Client: The target is a LytTR family transcriptional regulator from Bacillota.

Target sequence: MIKVKNKLNETVMISADNILFIEKQKKISLVYTSNRIGKTYKTLYELEAKLGDNFLRVHNSFIVNLDKIRRIREVSRRSYEINFDGYDKAALMSRYKFEEHKHRFPLL

Starting nanobody, numbered sequentially: QVQLQESGGGLVQAGGSLRLSCTASGRTFSNYLIGWFRQAPGKEREFVATVSWDGIRTDYADSVKGRFTISRDNAKNTVYLQMNSLKPEDTAVYYCAAGMFLRPREEEGYDYWGQGTQVTVSS

Predicted structure:
């Protein structure tokens, strides 16, 4: 469970199993699920320490849930786009993070 | 950025065997999973087999399980499709494709495609 603020600035708990990905925007982290976005002042570094092994830091600005990934696509020589089932916003992955962690991506 | 070339196709009698090769040019072949697809005359292209970038994980269409084996040799930038117990229904143009795709049965996730090699299985 991750404590976040909803769009009404109310404190809510988000189950890690519902998280698609997390994006850093300036001083806040946005927690994306299929039906809501939460925000927190916790850094991606702090969030990494709280999240389970199925979460991976793939970019300076992104943590993704490996169990929710639909597709990875190379979008430039230095970056990859990660898409999630039923969701139109993508996360980005750096080439360095891809090379470091490519053995962890599910390939079925 | 990756160029793929199939080879090894040909004419074979039912029950026979063929081995297809897919050779890549490019320095990052080992970053891609490779899939084989096939298209028979008048039919849509269909998934055949896929192998992960490290060669450890594979998947097969039900119609070819137990008869076809996919493998790769990253030192030679080559993927092989060993096709045994061939049937007339296996007659098609076979394409290799490369991508970084978590749903390897779907052709839309493969970024690079070869030109195809014809396999004809006579009865």

Consultant: Nothing here is measured in a lab; both the structures and the effects of mutations are computed predictions.

Client: What happens with Phe101Leu and Gly109Leu together, in the nanobody's CDR3 loop? Phe101 rests against target Arg71, while Gly109 makes no lasting contact.

Consultant: The pair gives a predicted gain and becomes the working design. Leu101 still meets Arg71, and Leu109 now lies against target Arg70. Arginine's hydrocarbon stem may offer leucine a packing surface, but neither mutation can be credited alone.

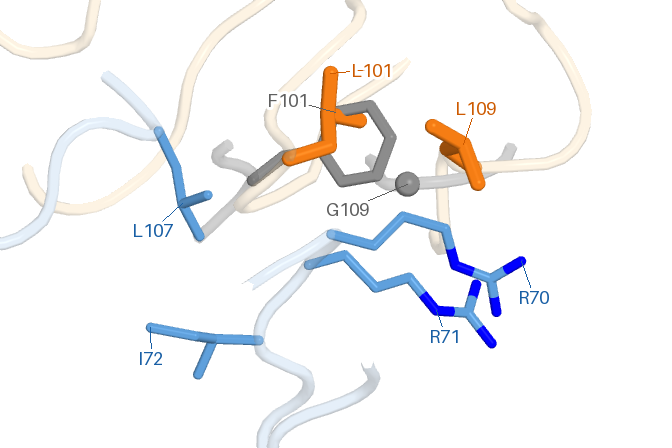
Phe101Leu and Gly109Leu near target Arg70 and Arg71, with old side chains gray, new ones orange and target residues blue. In every panel, a dashed line is a polar contact in that particular model; the text follows the consensus of the predictions, so the two can differ.

Client: What about Leu101Asp with Leu102Met? Leu101 contacts target Arg71, and Leu102 forms a backbone-to-backbone hydrogen bond with target Arg70.

Consultant: That is a large predicted loss, and the mutant cannot be reliably placed on the target. Losing nonpolar contact at 101 could be responsible, though the two effects are entangled.

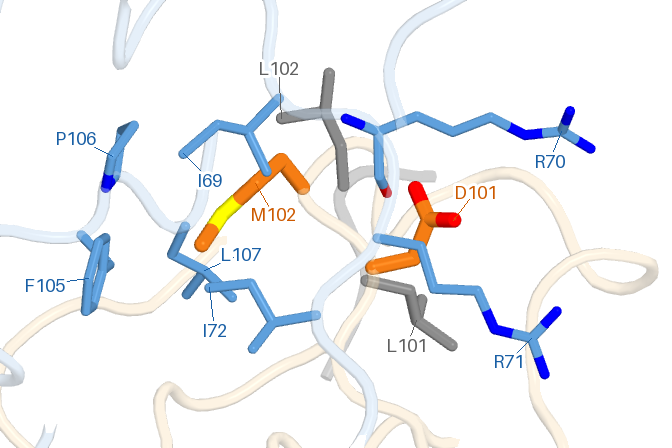
Leu101Asp and Leu102Met with target Arg70, Arg71 and Leu107.

Client: And Leu109Ile, where the leucine leans on target Arg70?

Consultant: It underperforms in silico. No dependable binding arrangement emerges. Isoleucine is the same size but branches nearer the backbone, so shape may matter here.

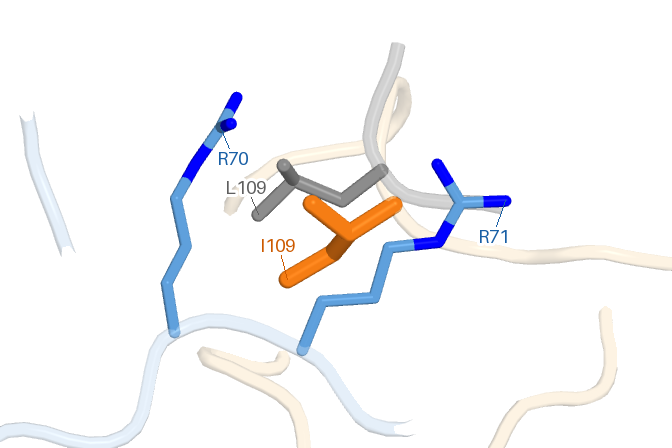
Leu109Ile beside target Arg70 and Arg71.

Client: Asp111, also in CDR3, forms a salt bridge with target Arg71 and touches target Arg73. How does Asp111Trp fare?

Consultant: It is predicted to be very harmful, leaving the complex uncertain. Tryptophan removes a negative charge beside two arginines and adds bulk, and either could hurt.

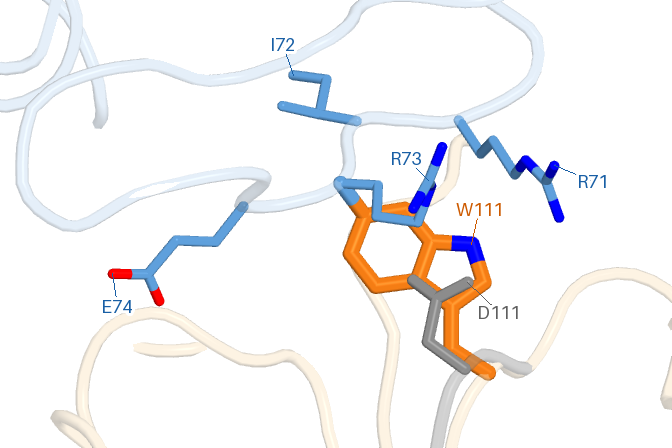
Asp111Trp near target Arg71 and Arg73.

Client: What if Leu109Phe puts a ring where leucine meets target Arg70?

Consultant: The result is a predicted loss. The mutant's position is unresolved, so I can only suggest that a rigid ring fits less well than leucine.

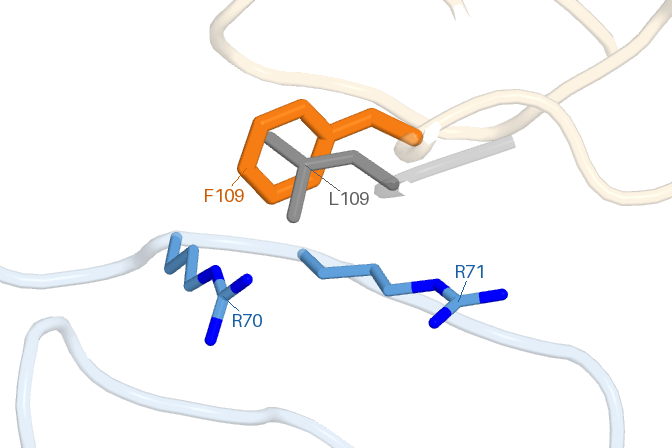
Leu109Phe with target Arg70 and Arg71.

Client: Met100 in CDR3 nestles against target Ile72, Tyr80 and Phe98, and bonds to Ile72 backbone to backbone. What does Met100Asn do?

Consultant: It underperforms badly in silico, with no trustworthy placement. Those target residues form a hydrophobic patch, which short, polar asparagine probably cannot cover as methionine does.

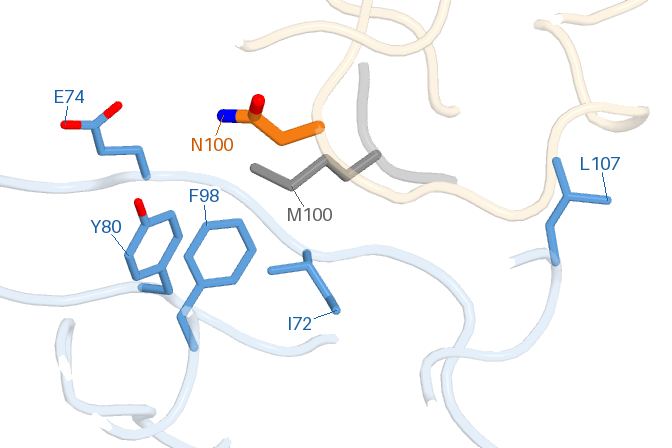
Met100Asn facing target Ile72, Tyr80 and Phe98.

Client: In CDR1, Asn31 touches target Phe98 and hydrogen-bonds to target Lys102. How about Asn31Phe?

Consultant: That is predicted to be harmful, and its binding mode is unclear. A ring might seem suited to Phe98, but it cannot accept the lysine's hydrogen bond, which may explain the drop.

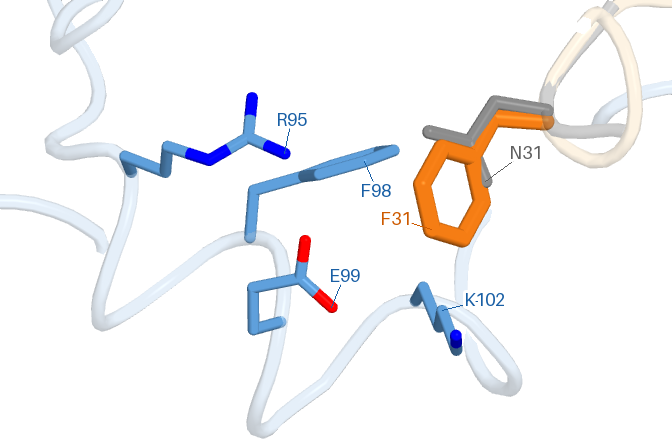
Asn31Phe near target Phe98 and Lys102.

Client: And Leu101Asp alone, replacing the leucine against target Arg71?

Consultant: It brings a large predicted loss, again without a reliable complex. It could therefore account for the earlier pair's result, leaving Leu102Met's effect unknown. A nearby arginine does not guarantee that an acid fits; this position seems to prefer a nonpolar side chain.

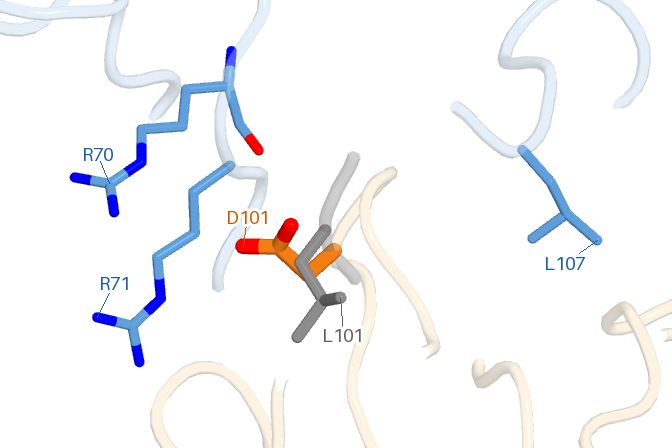
Leu101Asp beside target Arg70 and Arg71.

Client: Suppose Met100Ala is combined with Asp111Tyr. Met100 covers target Ile72, Tyr80 and Phe98, while Asp111 engages target Arg71 and Arg73.

Consultant: Together they are predicted to be very harmful, and no convincing arrangement appears. Alanine gives up most of the hydrophobic side chain and tyrosine gives up the charge, but their shares cannot be separated.

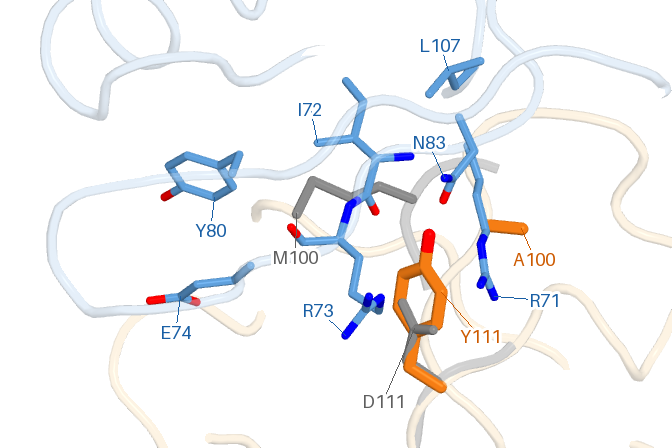
Met100Ala and Asp111Tyr, laid onto the earlier design's pose, near target Arg71, Ile72, Arg73 and Tyr80.

Client: What does Leu109Val do to the design, given leucine's contact with target Arg70?

Consultant: This mutant underperforms in silico and has no well-defined placement. With isoleucine and phenylalanine also falling short, leucine's particular reach and shape appear more important than hydrophobicity alone.

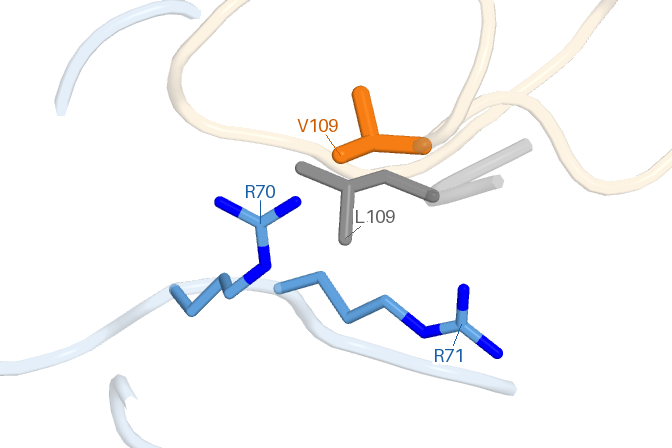
Leu109Val next to target Arg70 and Arg71.

Client: And Asp111Val, at the aspartate that pairs with target Arg71 and touches Arg73?

Consultant: The predicted loss is large, and the docking is uncertain. Valine is close to aspartate in size, so the missing charge, rather than bulk, is the likelier common explanation for the mutants at 111.

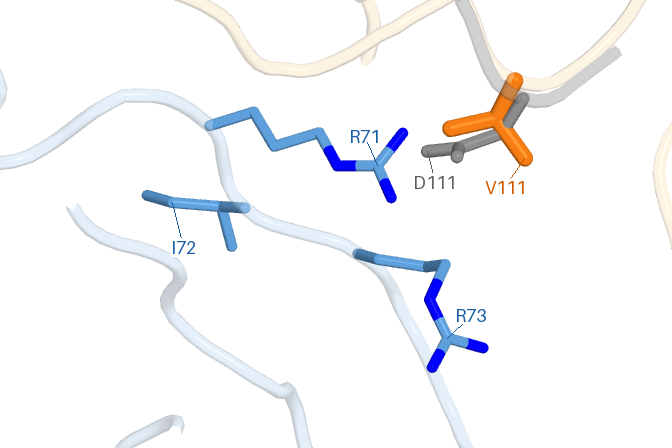
Asp111Val with target Arg71 and Arg73.

Client: Leu102 holds a backbone hydrogen bond to target Arg70. What happens with Leu102Arg?

Consultant: It outperforms the working design by a wide margin in silico and takes its place. Binder Arg102 keeps that bond, adds hydrogen bonds to the backbones of target Asp67 and Ile69, and lies against target Pro106. Arginine's long reach and multiple donors probably let it find backbone carbonyls, even on this positively charged surface.

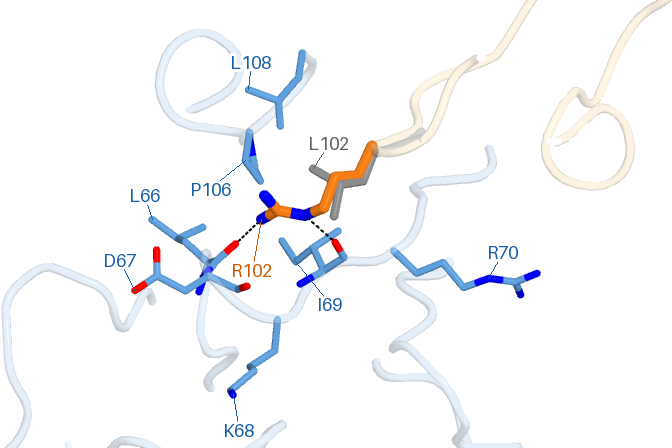
Leu102Arg among target Asp67, Ile69, Arg70 and Pro106.

Client: Leu33 in CDR1 only grazes target Leu107 and Leu108. How does Leu33Ala do?

Consultant: It gives a large predicted gain and is carried forward. Ala33 sits against target Leu108. In the binder's CDR2, Trp53 gains contact with target His103, while Arg57 meets target Leu108 and hydrogen-bonds to the backbone of Leu107. The smaller side chain likely makes room for the target's C-terminal tail to settle in.

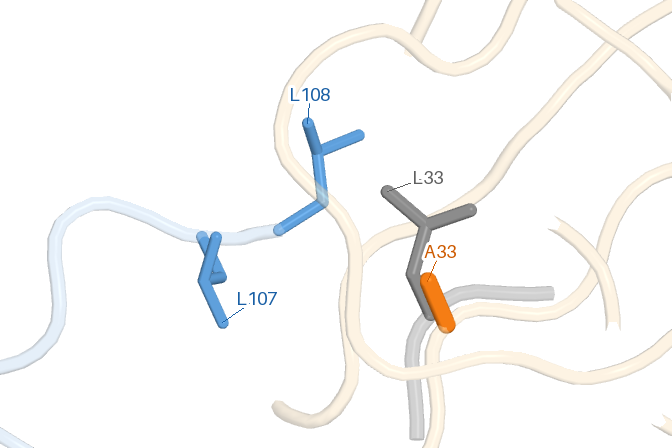
Leu33Ala beside target Leu107 and Leu108.

Client: On this working design, Leu109 still rests on target Arg70. What does Leu109Phe do here?

Consultant: It is predicted to be very harmful. Phe109 touches Arg70, but binder Glu108 loses its salt bridge to that arginine. The ring may disturb the local fit, preserving its own contact at a neighbor's expense.

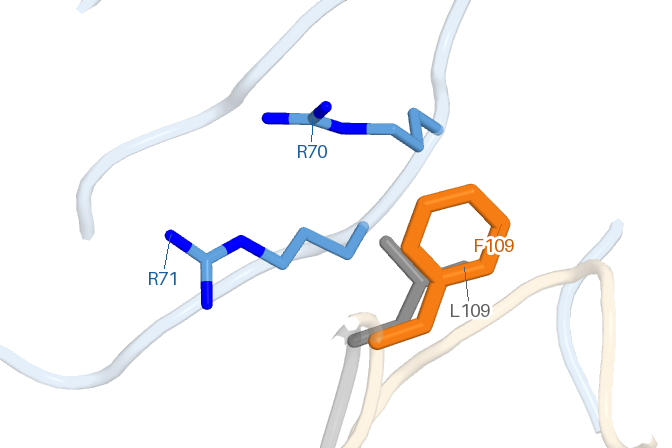
Leu109Phe alongside target Arg70 and Arg71.

Client: Leu101 now forms a backbone-to-backbone hydrogen bond with target Leu108. What about Leu101Pro?

Consultant: That comes out as a predicted loss. Pro101 only brushes target Arg70, Arg71 and Pro106. Binder Trp53 shifts from target His103 to Lys102, and binder Arg102 gains packing against Arg70. Meanwhile, the contact between binder Ala33 and target Leu108 disappears, as does binder Glu106's salt bridge to Arg70. Proline lacks a backbone NH and restricts the loop, which plausibly explains the lost bond and wider rearrangement.

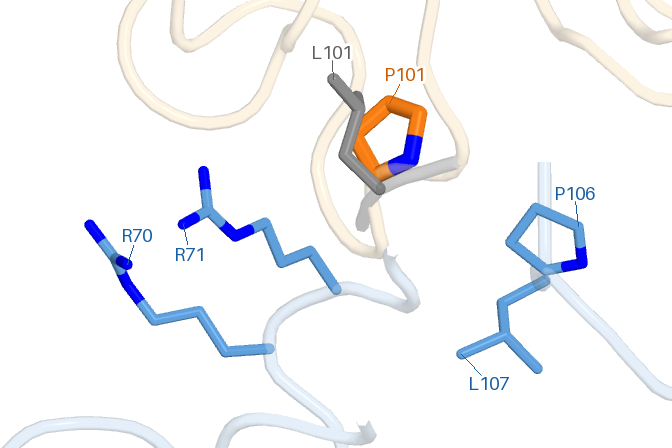
Leu101Pro near target Arg70, Arg71 and Pro106.

Client: How do Glu108Gln and Leu109Glu fare together? Binder Glu108 forms a salt bridge with target Arg70, and Leu109 lies against that same residue.

Consultant: The pair underperforms in silico. Glu109 makes its own salt bridge to Arg70, but Gln108 hardly reaches it. Binder Glu106 also loses its bridge there, and binder Arg102 loses a hydrogen bond to the backbone of target Leu66. One new ion pair apparently cannot replace the former network, though neither mutation is isolated.

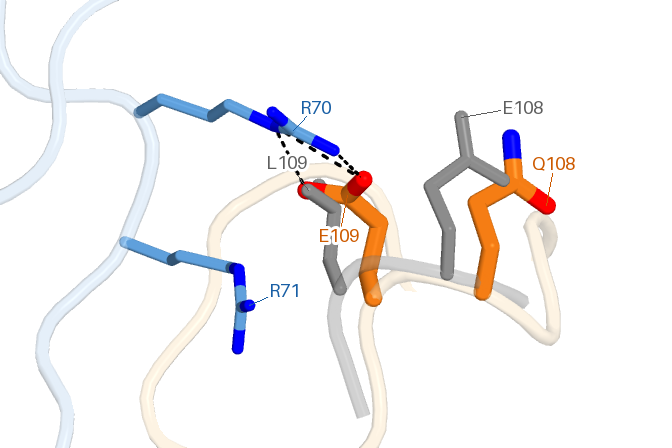
Glu108Gln and Leu109Glu with target Arg70 and Arg71.

Client: Which design is best overall?

Consultant: The one carrying Leu33Ala, Phe101Leu, Leu102Arg and Gly109Leu. It far outperforms the starting nanobody in silico, and its interface is predicted with confidence.

Its sequence: QVQLQESGGGLVQAGGSLRLSCTASGRTFSNYAIGWFRQAPGKEREFVATVSWDGIRTDYADSVKGRFTISRDNAKNTVYLQMNSLKPEDTAVYYCAAGMLRRPREEELYDYWGQGTQVTVSS

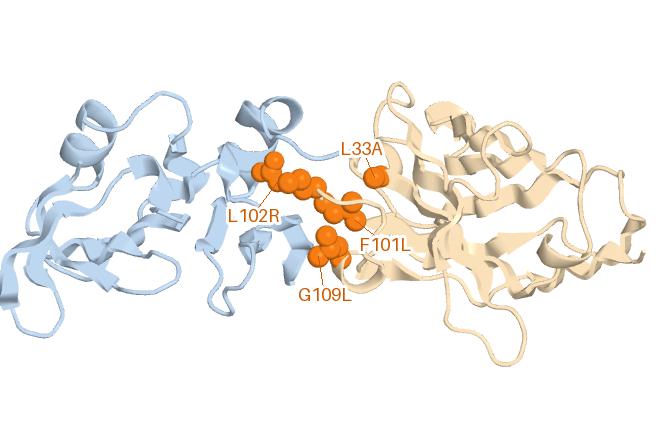
The whole final complex, with the target pale blue, the binder pale orange and side chains that differ from the start as orange spheres.

Client: What does this target want from a binder?

Consultant: The predictions favor a CDR3 that hydrogen-bonds to the backbone of the target's strand at Arg70 and Ile72. Binder position 100 suits a long hydrophobic side chain, such as methionine, over target Ile72, Tyr80 and Phe98. Position 102 suits arginine, reaching the target backbone at Leu66, Asp67 and Ile69. Leucine works at 101 and 109.

The target's arginines favor well-placed acids: binder Asp111 for Arg71, and binder Glu106 and Glu108 for Arg70. In CDR1, the predictions prefer a hydrogen-bond acceptor at 31 for target Lys102, and a small residue at 33 beside target Leu108.

They argue against shortening Met100 to a polar residue, neutralizing Asp111, putting aspartate or proline at 101, or placing phenylalanine at 31. At 109, they disfavor both phenylalanine and side chains that branch close to the backbone.